Nanobody designs against a MarR family regulator

The target was a MarR family transcriptional regulator from Amycolatopsis, possibly just one domain of it. The site was a mostly helical surface, where aromatic and aliphatic side chains lay among charged ones. All structures and binding effects described here were computed, and none was measured in a laboratory.

Target sequence: MSSERAELVERILGGSRALSTETVMFHTAIAEQGGLSVVESKVADYLARFGPQTPKALSQLSGLAPASITALIDRLVGKGVVARKPHPEDRRKVLIEIDAGMMAAAAPMWDHLVKSVREACERYTEGELETVLRFLADVTAITHESTEMITHGNR

Starting binder, a 118-residue nanobody: QVQLVESGGGLVQPGGSLRLSCVDSRSSSYVLQWNWYRQAPGKERELVAALDIVKRTIYADSVKGRFTISRDNAKNTVYLQMRDLKPEDTAVYYCNLGSYFFFSEGPWGQGTQVTVSS

Residues are numbered sequentially along each chain, not by an antibody scheme. Every mutation was in the binder, and each design was made from and compared with the template, meaning the best design up to that point.

1. F to I at position 103, in CDR3, left predicted affinity about the same. The ring had packed against target R49, F50 and G51, whereas the smaller isoleucine kept only R49. Binder L32 also gained a contact with target A137. The aromatic ring appeared dispensable, and the starting sequence remained the template.

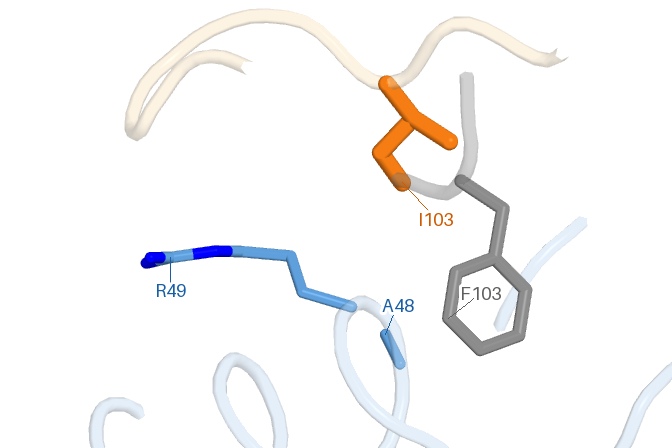
F to I at position 103 beside target A48 and R49, with the old side chain gray, the new one orange and target residues blue. Throughout, dashed lines are the polar contacts of just the one model drawn; the description keeps to bonds found in a majority of the models.

2. With F to L at position 102, also in CDR3, the modelled interaction hardly changed. The phenylalanine had made no consistent contact, and the leucine only grazed target W110. Exchanging two hydrophobic side chains at the margin probably left little to gain or lose.

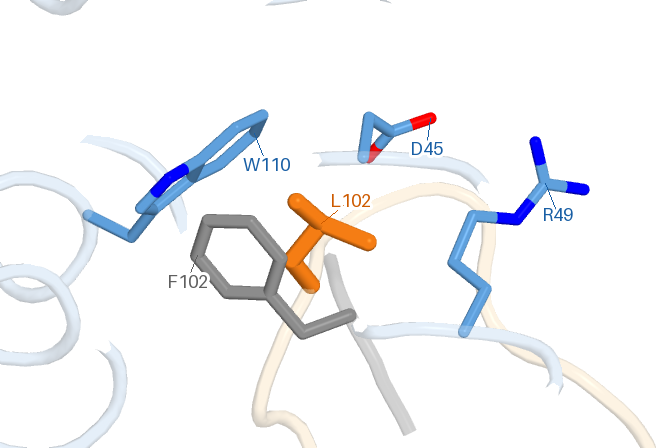
F to L at position 102, with target D45, R49 and W110.

3. S to K at position 29, in CDR1, made no real difference to predicted affinity. The serine had brushed target E130. Lysine can pair with glutamate, but this one formed no lasting contact, so a nearby opposite charge was not enough to produce a salt bridge.

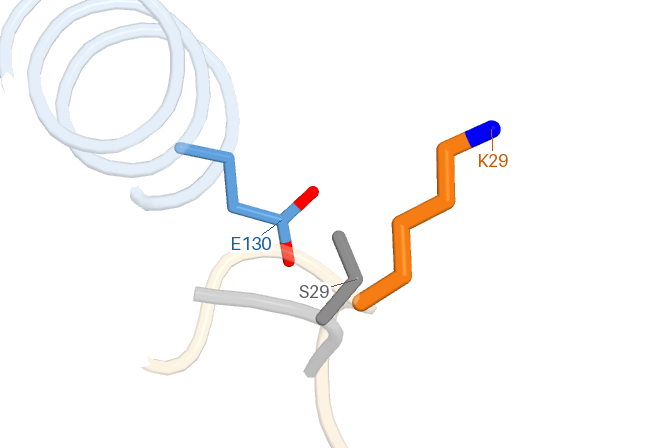
S to K at position 29, near target E130.

4. After F to S at position 103, predicted affinity held level. The small polar serine gave up all the packing on target R49, F50 and G51. Elsewhere, binder L32 reached target A137, and binder E88 came near the like-charged target E89. Together with design 1, this suggested that position 103 contributed less than its contacts implied.

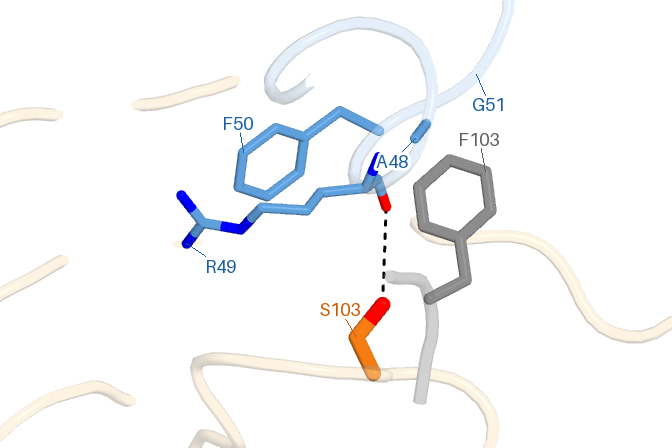
F to S at position 103, with target A48, R49, F50 and G51.

5. Y to K at position 100, in CDR3, left the modelled interaction essentially unchanged. Neither residue touched the target consistently, so the added positive charge had no evident partner.

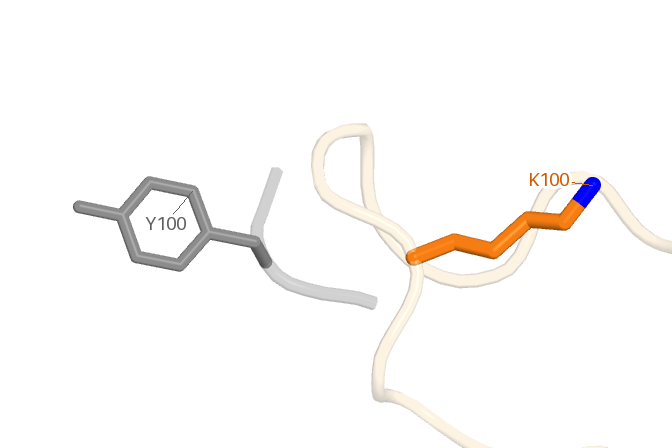
Y to K at position 100, with no target residue near enough to draw.

6. Predicted affinity stayed much the same with F to I at position 102. Unlike the phenylalanine, the isoleucine lightly touched target R49 and W110. Binder L32 picked up target A137 while binder I53 lost it, and binder A50 lost its packing on target F50. These small exchanges may have cancelled.

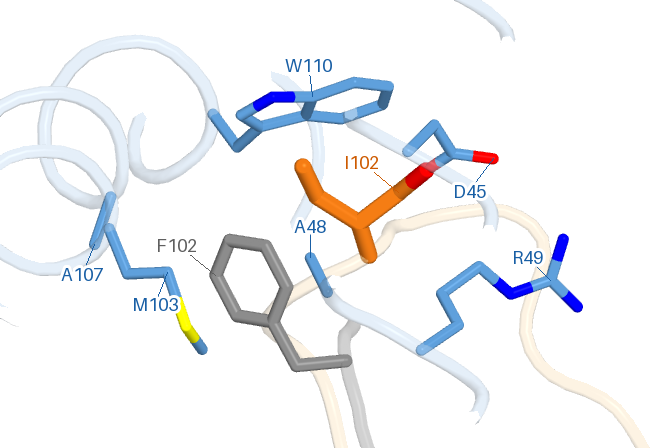
F to I at position 102, with target residues including A48, R49 and W110.

7. This design combined I to V at position 53, V to W at 54, F to M at 101 and F to R at 103, and predicted affinity fell sharply. In the template, the two CDR2 residues had covered target A137, T140 and H144, binder F101 had packed on target W110 and V114, and binder F103 had lain beside target R49. The mutant could not be placed reliably on the target. A bulky tryptophan or repulsion between arginines might have contributed, but no single mutation could be blamed, and none was kept.

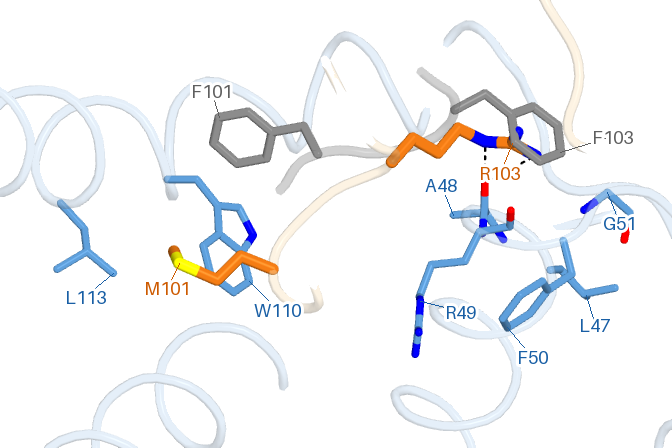
F to R at position 103 and F to M at 101, with target residues including R49, F50, W110 and L113.

8. I to L at position 58, in CDR2, had little effect on the modelled interaction. The isoleucine had packed on target F50 and L61; the leucine kept F50 and exchanged L61 for Q53. The binder shifted, bringing its F101 against target L113 and moving its F103 from target R49 toward A107 and W110. Either aliphatic shape seemed able to serve beside the target's ring.

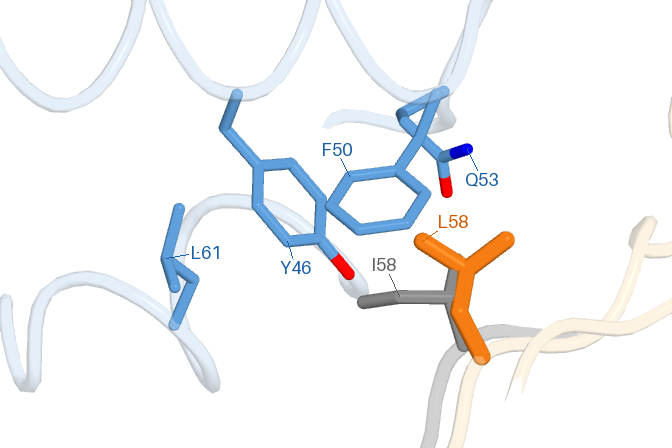
I to L at position 58, with target Y46, F50, Q53 and L61.

9. With F to G at position 102, predicted affinity neither rose nor fell appreciably. Glycine, which has no side chain, sat just within reach of target A48 and R49. The binding orientation moved, binder L32 met target A137, and binder F103 left target R49. As in designs 2 and 6, the ring at 102 seemed unnecessary, and the starting sequence was still the template.

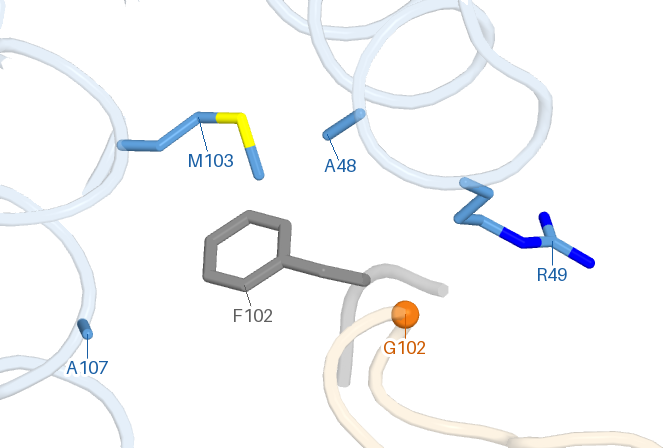
F to G at position 102, with target A48, R49, M103 and A107.

10. Y to V at position 30, in CDR1, raised predicted affinity. The tyrosine had packed on target L133, R134 and A137 and hydrogen-bonded to R134. Valine kept that packing without the bond, so a compact hydrophobic residue may have fitted this helix face better. Binder L32 gained target A137, binder F103 traded target R49 for A107, and binder A50 loosened from target F50. This design became the template.

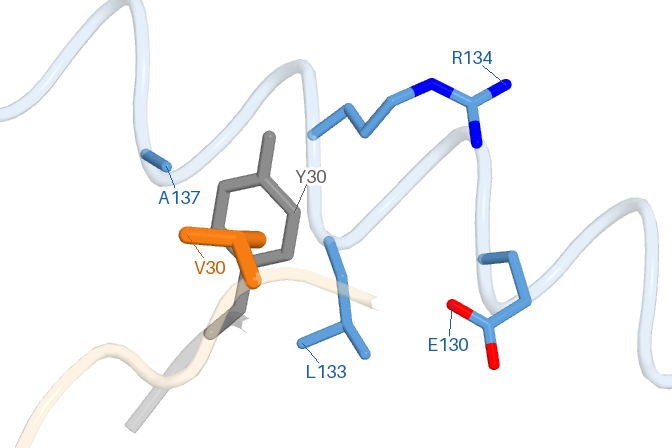
Y to V at position 30, with target E130, L133, R134 and A137.

11. The modelled interaction was about as strong after E to S at position 105, in CDR3. Neither side chain made regular contact with the target, which probably explained why removing the charge mattered little. A contact between binder I58 and target Y46 disappeared, and the mutation was not kept.

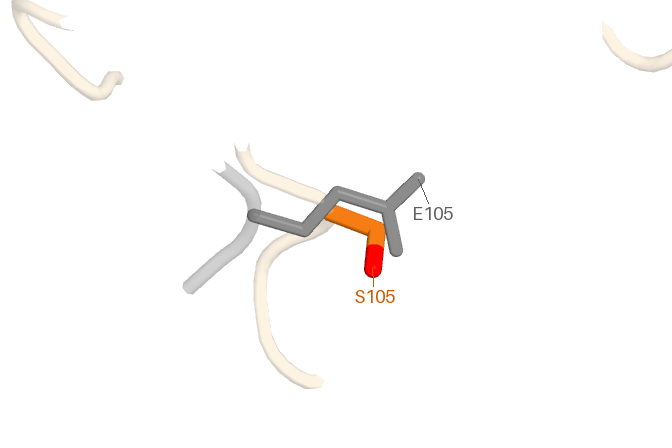
E to S at position 105, with no target residue in drawing range.

12. A to F at position 50, in CDR2, made the modelled interaction stronger. The alanine had only skimmed the target's F50, which happened to share its number, whereas the new ring packed against it. Burying more of that aromatic surface plausibly outweighed the loss of binder F103's contact with target A107. The new template carried both V30 and F50.

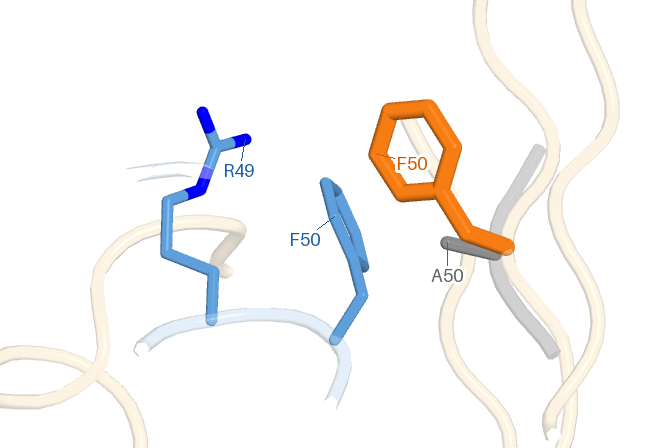
A to F at binder position 50, with target R49 and F50.

13. S to G at position 29, V to F at 54, R to Q at 56 and S to N at 99 together caused a large fall in predicted affinity. Binder S29 had hydrogen-bonded to target E130, binder V54 had packed on target H144 with binder R56 just touching it, and binder S99 had lacked a regular partner. No trustworthy binding arrangement emerged. As in design 7, an aromatic residue had replaced V54, which hinted at limited room there, although neither design tested that mutation alone. The template stood.

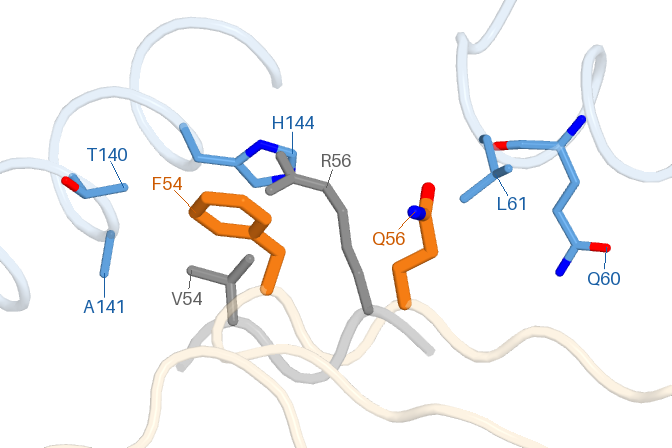
V to F at position 54 and R to Q at 56, with target residues including L61, T140 and H144.

14. With L to E at position 32, in CDR1, the modelled interaction got much weaker. The leucine had packed on target L136 and A137, but the glutamate merely brushed L133. The binder shifted, and its framework lost both the packing of D61 on target H87 and L95 and a salt bridge from K86 to target E89. A carboxylate is costly to strip of water, and this nonpolar patch probably offered nothing in return. The mutation was discarded.

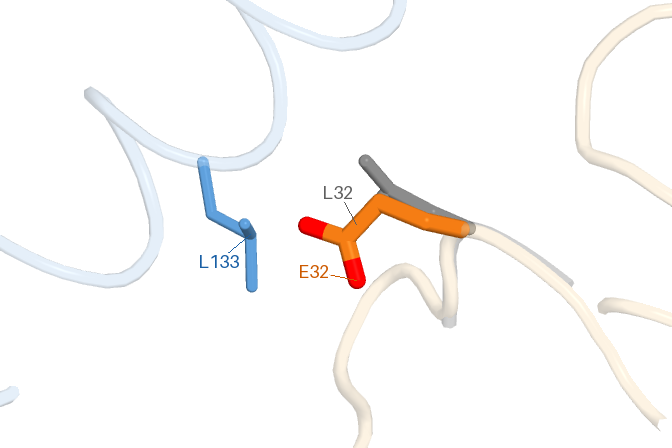
L to E at position 32, near target L133.

15. Y to K at position 100, now on the template with V30 and F50, again left predicted affinity about level. This time the tyrosine had packed on target W110, while the lysine found no stable partner. That packing apparently added little, and the template did not change.

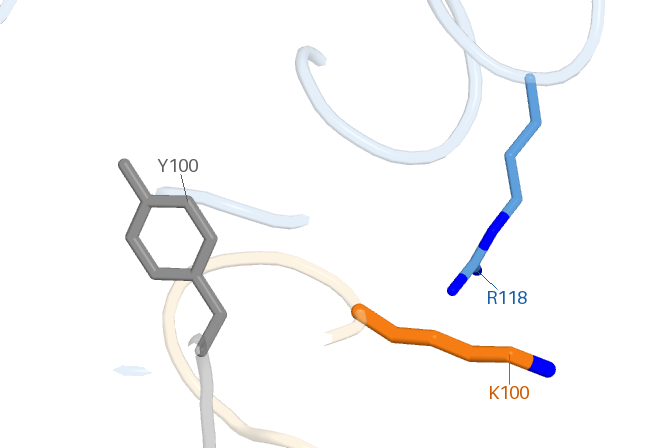
Y to K at position 100, near target R118.

16. S to G at position 29, L to M at 32, Y to R at 100 and F to P at 102 were combined, and predicted affinity rose. Glycine gave up the hydrogen bond to target E130. Methionine kept position 32 hydrophobic, covering target L133 and A137 in place of L136 and A137. Arginine packed on target R49 despite their like charges, where tyrosine had met W110, and proline retained the contact that F102 had by then made with target W110. Binder F101 gained target A48, M103 and A106, perhaps because proline reshaped the loop. The credit could not be divided, and all four mutations entered the template.

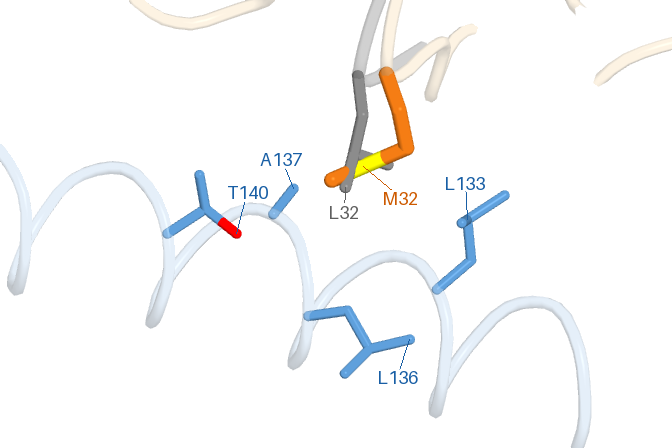
L to M at position 32, with target L133, L136, A137 and T140.

17. The modelled interaction got weaker with S to T at position 28, V to Y at 30, M to L at 32 and R to E at 100. Threonine lost the serine's faint contact with target E130. Tyrosine covered target R134 and A137, leucine returned to L136 and A137, and neither kept L133. Glutamate formed a salt bridge with target R49, yet binder F101 lost target A48, M103 and A106. The lost packing may have outweighed the charge pair, though the mutations were not separated. None was carried forward.

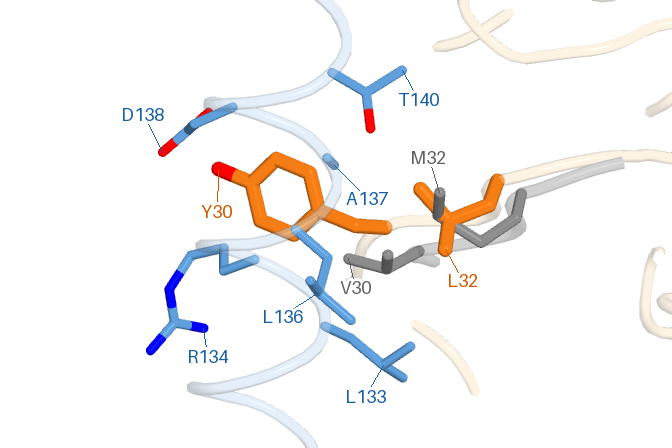
V to Y at position 30 and M to L at 32, with target residues including L133, R134, L136 and A137.

Design 16 was the best overall, carrying G29, V30, M32, F50, R100 and P102. Its predicted affinity was far above that of the starting binder, and its interface was modelled with moderate confidence.

Final sequence: QVQLVESGGGLVQPGGSLRLSCVDSRSSGVVMQWNWYRQAPGKERELVAFLDIVKRTIYADSVKGRFTISRDNAKNTVYLQMRDLKPEDTAVYYCNLGSRFPFSEGPWGQGTQVTVSS

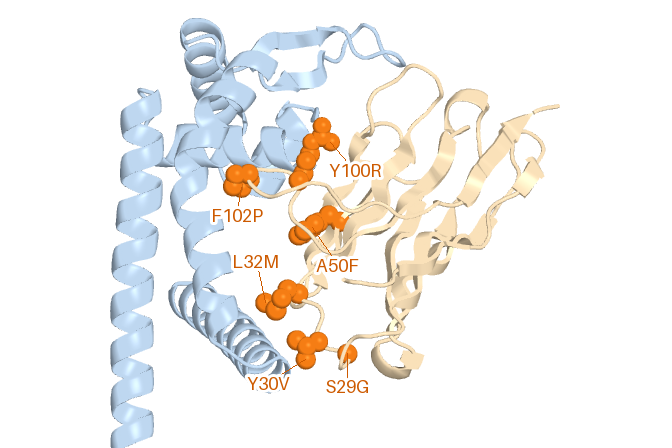
The final complex, with the target pale blue, the binder pale orange and side chains that differ from the start shown as orange spheres.

The predictions favored nonpolar packing on three parts of this target. On the helix bearing target L133, R134 and A137, they preferred a compact valine at binder position 30 and a hydrophobic leucine or methionine at 32, with binder I53 and V54 extending the cover to target T140 and H144. At target F50, they favored an aromatic ring at binder position 50, flanked by the aliphatic binder L47 and I58. In CDR3, the best design placed F101 against target A48, M103, A106 and A107, P102 against W110 and F103 against V114, although positions 100, 102 and 103 had tolerated varied side chains. Binder D61 added a framework hydrogen bond to target H87.

The clearest thing to avoid was a negative charge at binder position 32. Aromatic residues at 54 were suspect, but appeared only alongside other mutations. The predictions also gave little reason to trade hydrophobic packing for an extra hydrogen bond or salt bridge.